Researcher: The surface in question belongs to a bacterial HTH arsR-type domain-containing protein. The binder, an antibody Fv, covers a strongly basic loop with neighbouring arginines, plus parts of the helices and strands beside it, where several histidines sit.
Target: MEQIEKISEIYKVFSDPTRLKIIHLLLGRRHLCVNGITKHLDISQSAVSQHLRILRQADLVHANKHYNFVHYSINRERLAEFNELVTNVLGENFLKN
Starting design: VH: EVKLVESGGGLVQPGGSRKLSCAASGFTFSKYDMAWVRQAPGKGPEWVAFIEKDGDEEYYADTVTGRFTISRENAKNTLYLEMSSLRSEDTAMYYCARIYYTFYDGDYMDYWGQGTSVTVSS VL: DVVMTQTPLSLPVSLGDQASISCRSSQSISKNNGYPDLHWYLQKPGQSPKLLIYKASERASGVPDRFSGSGSGTDFTLKISRVEAEDLGVYFCSQRGFYFDTFGGGTKLEIK
What does the binder do there at the start, and what do your answers rest on?

Modeller: Nothing here comes from a lab bench. Structures and outcomes alike are computed, and each effect is judged by how a structure prediction model scores the interface. Numbering runs sequentially along each chain. In the starting model, HC E52 and D54 form salt bridges with the target's R29, and HC D107 does so with its R30. HC E57 hydrogen-bonds to the backbone of target C33, HC Y101 covers R29 and R30, and HC F103 sits against L27 and R76. LC F98 and Y99 lie over the target's histidines. This design is the first parent.

Researcher: Start with those two light-chain aromatics. Could LC F98T/Y99S give the binder a tighter hold on the target?

Modeller: No, LC F98T/Y99S is predicted to loosen the hold, so the parent stays. In the parent, F98 packs against target H31, N64, H66 and H71, while Y99 covers H31, H66, Y67 and H71. The variant has no pose reliable enough to show new contacts. Two small polar side chains probably cannot replace that aromatic surface, though the step doesn't separate their effects.

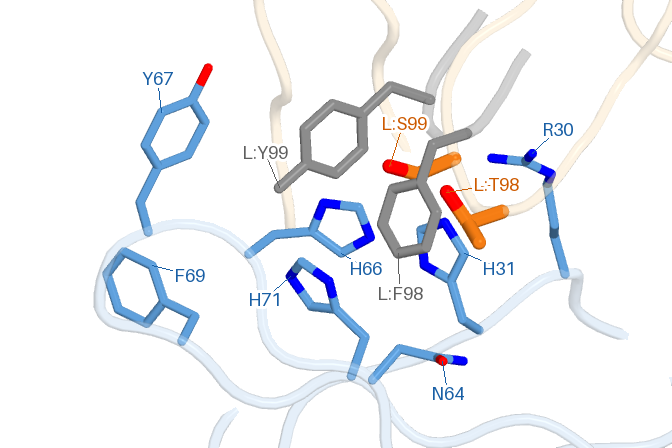
LC F98T/Y99S near target residues H31, N64, H66 and H71, with the old side chains gray, the new ones orange and the target's residues blue. Here and below, any dashes link polar atoms that lie close in one sampled model; the discussion ignores those that don't recur across predictions.

Researcher: Following LC Y99H alone, how does the binder compare with the parent in its binding to the target?

Modeller: With LC Y99H it is expected to bind comparably, and the parent is kept. Y99 packs on target H31, H66, Y67 and H71, and bonds to H71 and, through its own backbone, to R30. H99 has fewer contacts, a hydrogen bond to H66 and packing on H71. Histidine is also aromatic and polar, which may be why it is tolerated.

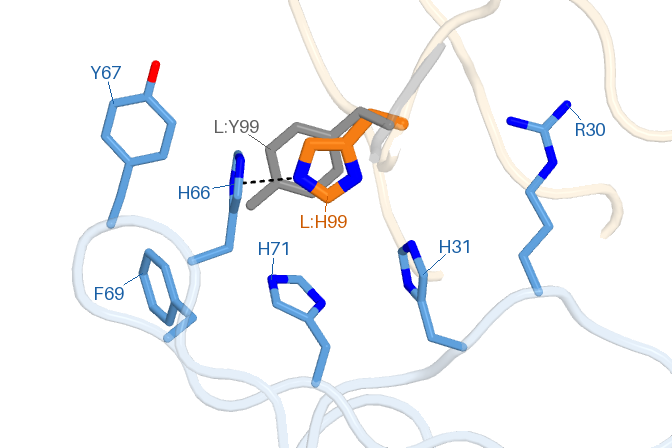
LC Y99H beside target residues H31, H66, Y67 and H71.

Researcher: Next is a group, HC Y101M/F103V/Y104E with LC G97Y. Does this variant bind the target less or more avidly than the parent?

Modeller: Less avidly, by prediction, for HC Y101M/F103V/Y104E with LC G97Y, and none of it is carried forward. In the parent, Y101 packs on target G28, R29 and R30 and hydrogen-bonds to the backbone of R29. F103 packs on L27, I74, R76 and L79. Y104 only grazes R76, and LC G97 has no steady contact. The variant's placement is too uncertain to read. Losing two aromatic rings is a plausible cause, but four mutations arrive together.

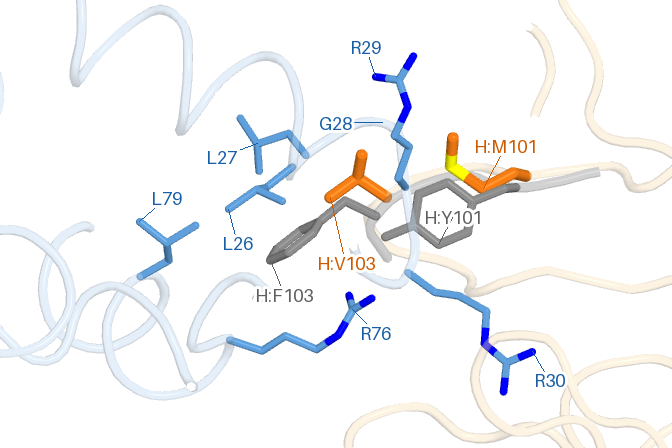
HC Y101M and F103V, laid onto the earlier design's pose, near target residues L27, G28, R29, R30 and R76.

Researcher: Could HC D107G give the binder a tighter hold?

Modeller: No, HC D107G is modelled as holding more loosely, and the parent remains. D107 packs on target R30 and forms a salt bridge with it. The variant gives no dependable pose, but glycine has no charged side chain to pair with an arginine, which likely explains the loss.

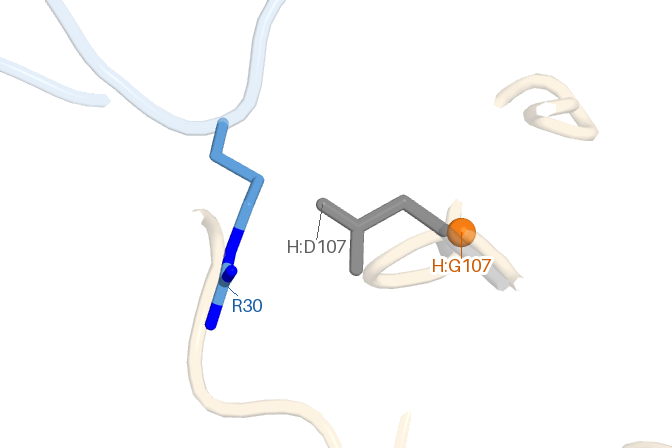
HC D107G, laid onto the earlier design's pose, facing target residue R30.

Researcher: Following HC E57Y/Y101F/Y104L with LC D101Y, how does the binder compare with the parent?

Modeller: HC E57Y/Y101F/Y104L with LC D101Y is predicted to bind worse, so all four are dropped. E57 packs on target L32 and G36 and hydrogen-bonds to the backbone of C33. Y101 bonds to the backbone of R29, as well as covering the arginines. Y104 has only a marginal contact with R76, and LC D101 has none that lasts. No trustworthy pose shows what replaces them. Phenylalanine keeps the ring at 101 but lacks the hydroxyl, so a lost hydrogen bond may contribute; the step cannot isolate it.

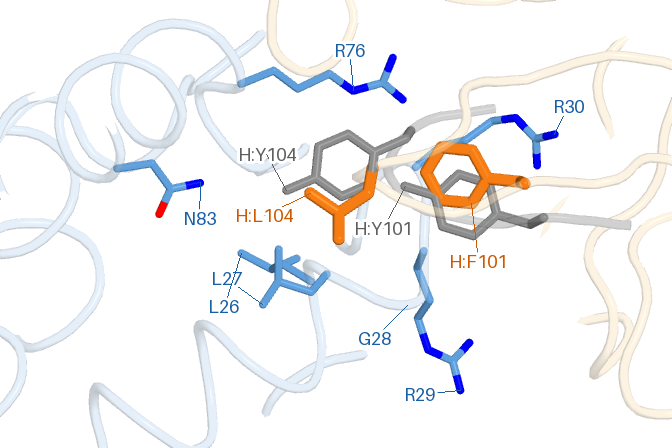
HC Y101F and Y104L near target residues G28, R29, R30 and R76.

Researcher: Now HC D54E/F103Y with LC Y35F/F100D. Does this variant bind less or more avidly than the parent?

Modeller: More avidly, by prediction: HC D54E/F103Y with LC Y35F/F100D becomes the new parent. E54 keeps the salt bridge with target R29 but loses D54's contacts with H40. Y103 still packs on R76, but no longer on L27, I74 or L79. LC F35 touches nothing steadily, as Y35 did, and LC D100 gives up a faint contact with R30. Elsewhere, HC D33 now pairs with R30 and HC D56 with R29, while Y101 loses its hydrogen bond to R29. The extra acid-arginine pairs may outweigh the losses, but no single mutation can claim the gain.

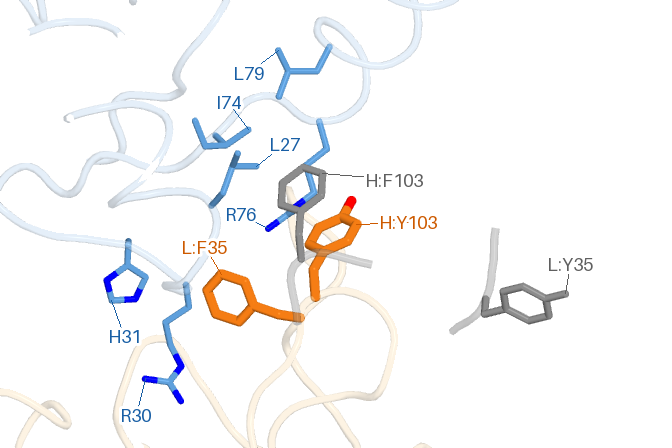
HC F103Y and LC Y35F near target residues L27, R30, H31, I74 and R76.

Researcher: Could HC K53R with LC F35Y give this new parent a tighter hold?

Modeller: The hold is expected to stay similar with HC K53R and LC F35Y, so neither is adopted. K53 hydrogen-bonds to the backbone of target G28 and lies against R29 despite their like charges. R53 loses the bond to G28 but stays against R29. LC position 35 has no steady contact either way. Keeping the same charge at 53 probably limits the change.

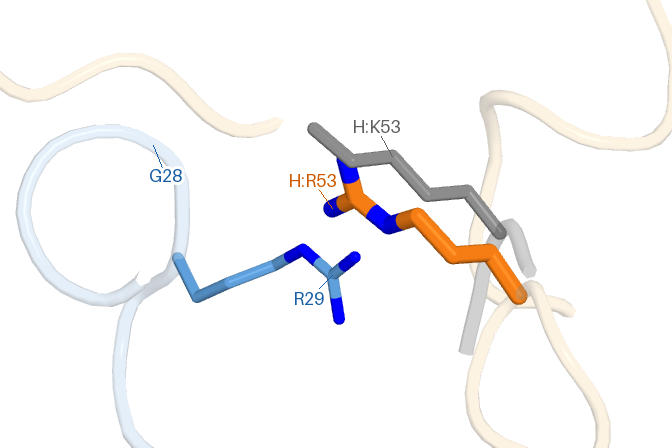
HC K53R beside target residues G28 and R29.

Researcher: Following HC D33E with LC F98L, how does the binder compare with the parent?

Modeller: It is predicted to bind worse with HC D33E and LC F98L, and the parent stands. E33 keeps D33's salt bridge with target R30. L98 packs on H31 and N64 and bonds to H31 through its backbone, but loses F98's packing on H66 and H71. Leucine has no aromatic ring to set against those histidines, a likely factor, though the two mutations are not separated.

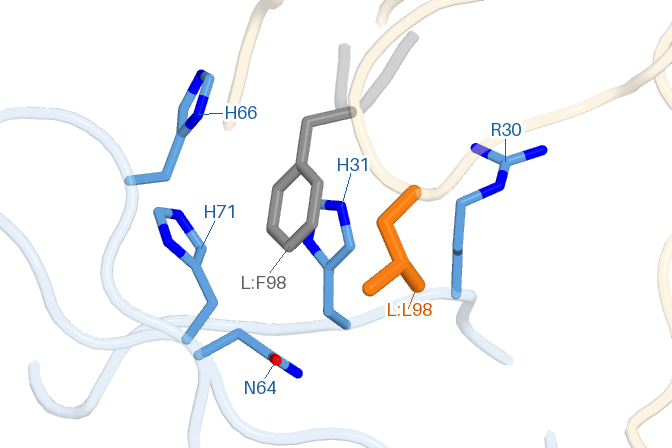
LC F98L near target residues H31, N64, H66 and H71.

Researcher: Does the HC D56L variant bind less or more avidly than the parent?

Modeller: Far more avidly, by prediction, and HC D56L joins the parent. D56 has a salt bridge with target R29 and contacts with K39 and H40. L56 gives up the charge and packs on L32, K39 and H40. Nearby, HC E54 gains a hydrogen bond to H40, and HC G55 bonds to K39 through its backbone. The salt bridge between HC D33 and R30 disappears. A nonpolar side chain probably suits the ground beside L32 better than an acid does.

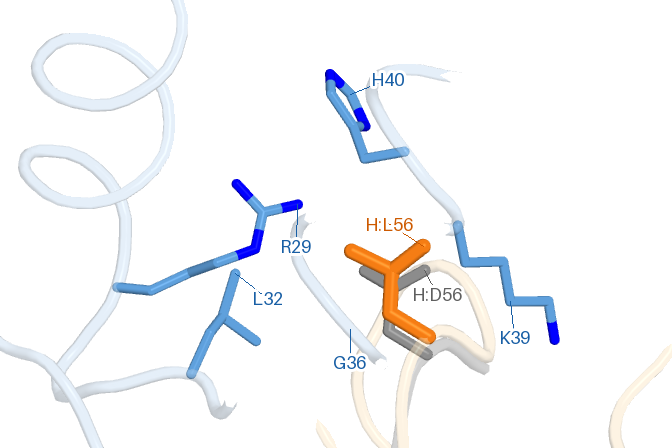
HC D56L near target residues R29, L32, G36, K39 and H40.

Researcher: Right next to it, could HC E57I give a tighter hold?

Modeller: No, HC E57I is predicted to hold much more loosely, and it is rejected. E57 packs on target L32, C33 and G36 and hydrogen-bonds to the backbone of C33. I57 keeps only the packing on G36, and the neighbouring L56 loses its contact with L32. Isoleucine's side chain cannot hydrogen-bond, which probably matters here.

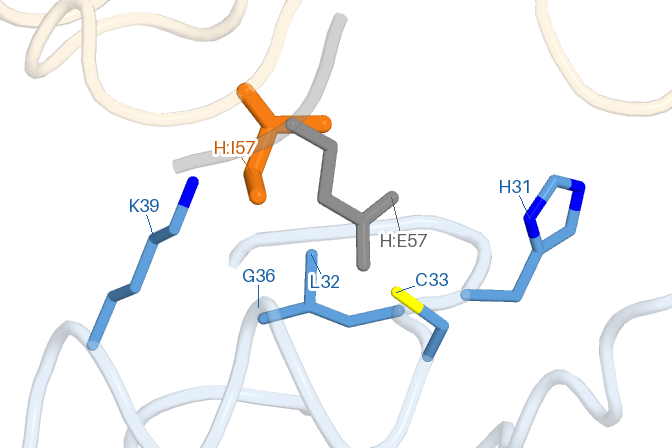
HC E57I near target residues L32, C33, G36 and K39.

Researcher: Following LC S30D, how does the binder compare with the parent?

Modeller: With LC S30D it is modelled as binding comparably, and the parent is unchanged. Neither S30 nor D30 has a steady contact with the target. The new charge is probably too far away to matter.

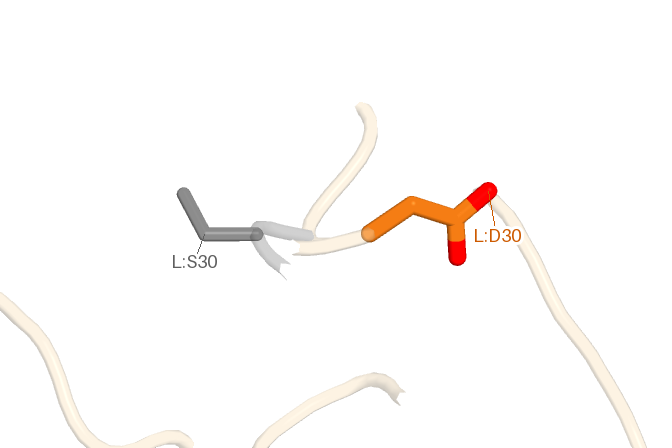
LC S30D, with no target residue close enough to be drawn.

Researcher: Does LC G34E/P36T bind less or more avidly than the parent?

Modeller: More avidly, by prediction, so LC G34E/P36T is carried forward. G34 has no steady contact, whereas E34 forms a salt bridge with target R30. Position 36 touches nothing steadily before or after. LC N32 also gains packing on H62 and a hydrogen bond to N64. A new acid opposite an arginine is the likeliest reason, though P36T comes with it and its share is unknown.

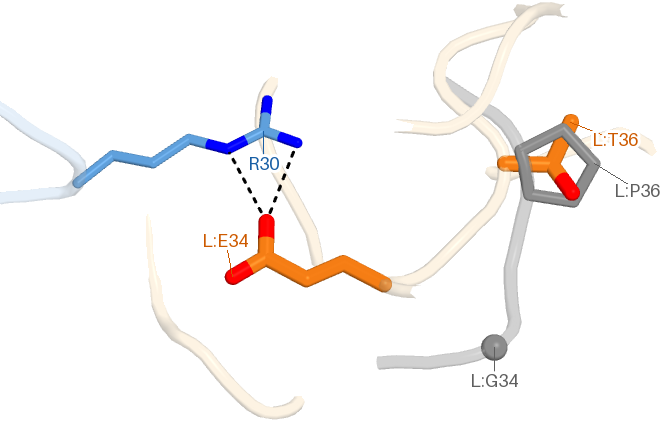
LC G34E/P36T near target residue R30, with the old binder laid onto the new pose.

Researcher: Could LC D37N/F98E tighten the hold further?

Modeller: No, LC D37N/F98E is expected to loosen it greatly, and the parent stays. D37 has a salt bridge with target R30, while N37 has no steady contact. E98 keeps packing on H31 and bonds to N64 and H71, but loses F98's backbone bond to H31 and its packing on H66. Losing both a charge pair and an aromatic ring may explain the drop, in unknown proportions.

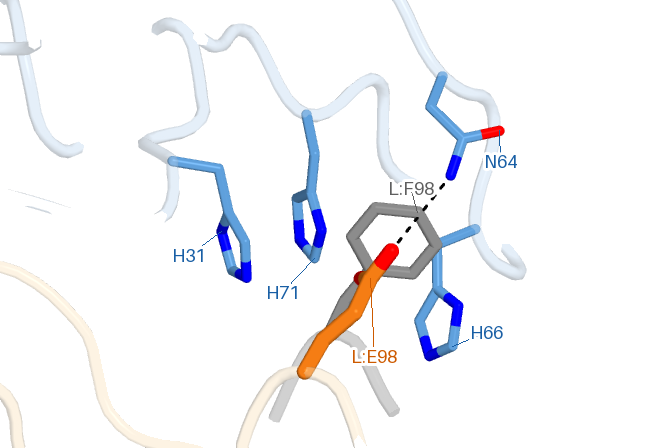
LC F98E near target residues H31, N64, H66 and H71.

Researcher: Following HC K53L with LC F98K, how does the binder compare with the parent?

Modeller: HC K53L with LC F98K is predicted to bind far worse, so both are discarded. K53 bonds to the backbone of target G28, and F98 covers H31, N64, H66 and H71. No credible pose shows their replacements. Leucine cannot make K53's hydrogen bond, and lysine brings positive charge to an already basic surface. Either could be responsible.

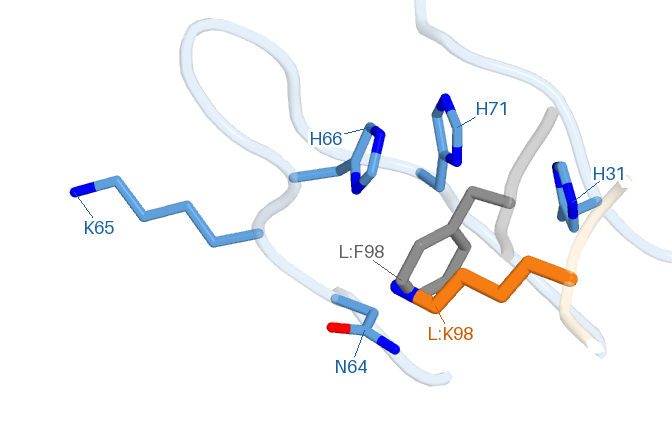
LC F98K near target residues H31, N64, K65, H66 and H71.

Researcher: Does HC D107L with LC D37Y bind less or more avidly than the parent?

Modeller: Far less avidly, by prediction, and HC D107L with LC D37Y goes no further. Both aspartates have salt bridges with target R30. L107 still packs on R30 but cannot pair with its charge, and Y37 has no steady contact. LC N32 also loses its contacts with H62 and N64. Removing two acids from one arginine is the probable cause, though their shares stay unknown.

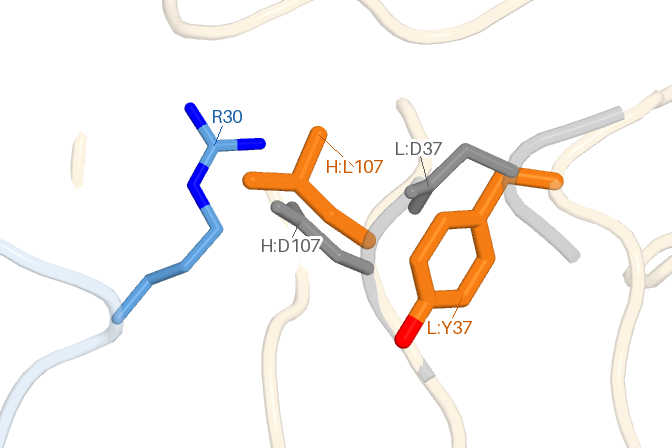
HC D107L and LC D37Y around target residue R30.

Researcher: Could HC Y101G, on its own, give a tighter hold?

Modeller: No, HC Y101G is modelled as holding more loosely, and Y101 is retained. Y101 packs on target R29 and R30, and G101 has no steady contact. HC E54 also loses its hydrogen bond to H40. Glycine has no side chain to cover the arginines, which likely accounts for the loss.

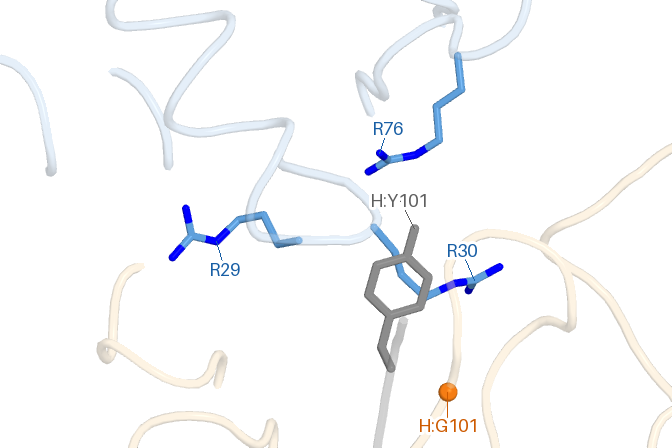
HC Y101G near target residues R29, R30 and R76.

Researcher: Following LC K31R, how does the binder compare with the parent?

Modeller: With LC K31R it is predicted to bind comparably, and the parent is kept. Both K31 and R31 sit near target R30 with the same charge, so little probably changes.

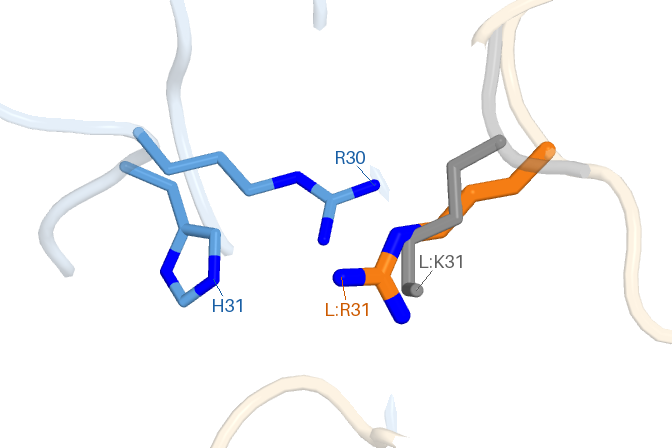
LC K31R near target residues R30 and H31.

Researcher: Which design stands at the end, and what does it carry?

Modeller: The best is the parent that took in LC G34E/P36T. It also carries HC D54E/F103Y, LC Y35F/F100D and HC D56L, and its predicted binding is far better than the starting design's.
Final design: VH: EVKLVESGGGLVQPGGSRKLSCAASGFTFSKYDMAWVRQAPGKGPEWVAFIEKEGLEEYYADTVTGRFTISRENAKNTLYLEMSSLRSEDTAMYYCARIYYTYYDGDYMDYWGQGTSVTVSS VL: DVVMTQTPLSLPVSLGDQASISCRSSQSISKNNEFTDLHWYLQKPGQSPKLLIYKASERASGVPDRFSGSGSGTDFTLKISRVEAEDLGVYFCSQRGFYDDTFGGGTKLEIK

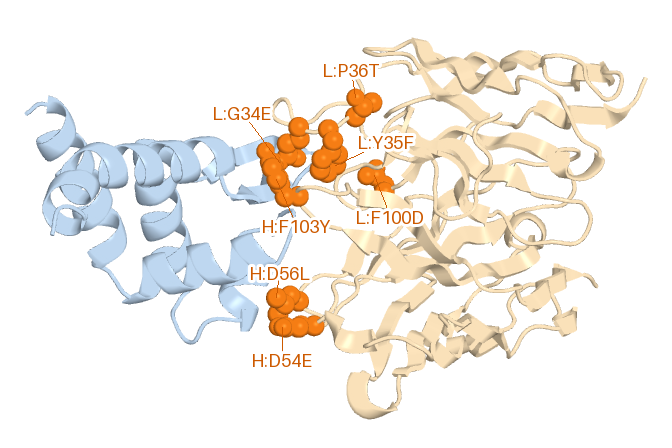
The whole final complex, with the target pale blue, the binder pale orange and the side chains that differ from the start shown as orange spheres.

Researcher: So what does this target want from a binder?

Modeller: The predictions favor acids facing the arginines. HC E52 and E54 pair with target R29, and HC D107, LC E34 and LC D37 pair with R30. D107 has the clearest support, since D107G alone weakens predicted binding. The evidence for LC D37 and E34 comes from combined mutations.

An acid is not best everywhere, though. HC position 56 favors leucine, against target G36, K39 and H40, and D56L is the clearest single gain. Next to it, HC 57 favors glutamate, which bonds to the backbone of C33; isoleucine there costs a great deal.

Aromatic side chains matter too. HC Y101 should stay to cover R29 and R30. LC F98 looks valuable over H31, N64, H66 and H71: threonine, leucine, glutamate and lysine all appear in weaker variants, though always with another mutation. LC 99 accepts tyrosine or histidine.

Some positions are forgiving. LC 31 takes lysine or arginine, and LC 30 takes serine or aspartate. HC 53 seems to tolerate arginine, while leucine appears only in a much weaker pair.

What to avoid, then, is stripping acids away from R30, putting a greasy side chain at HC 57, or trading away the aromatics at HC 101 and LC 98. Whether any of these designs really binds remains unknown.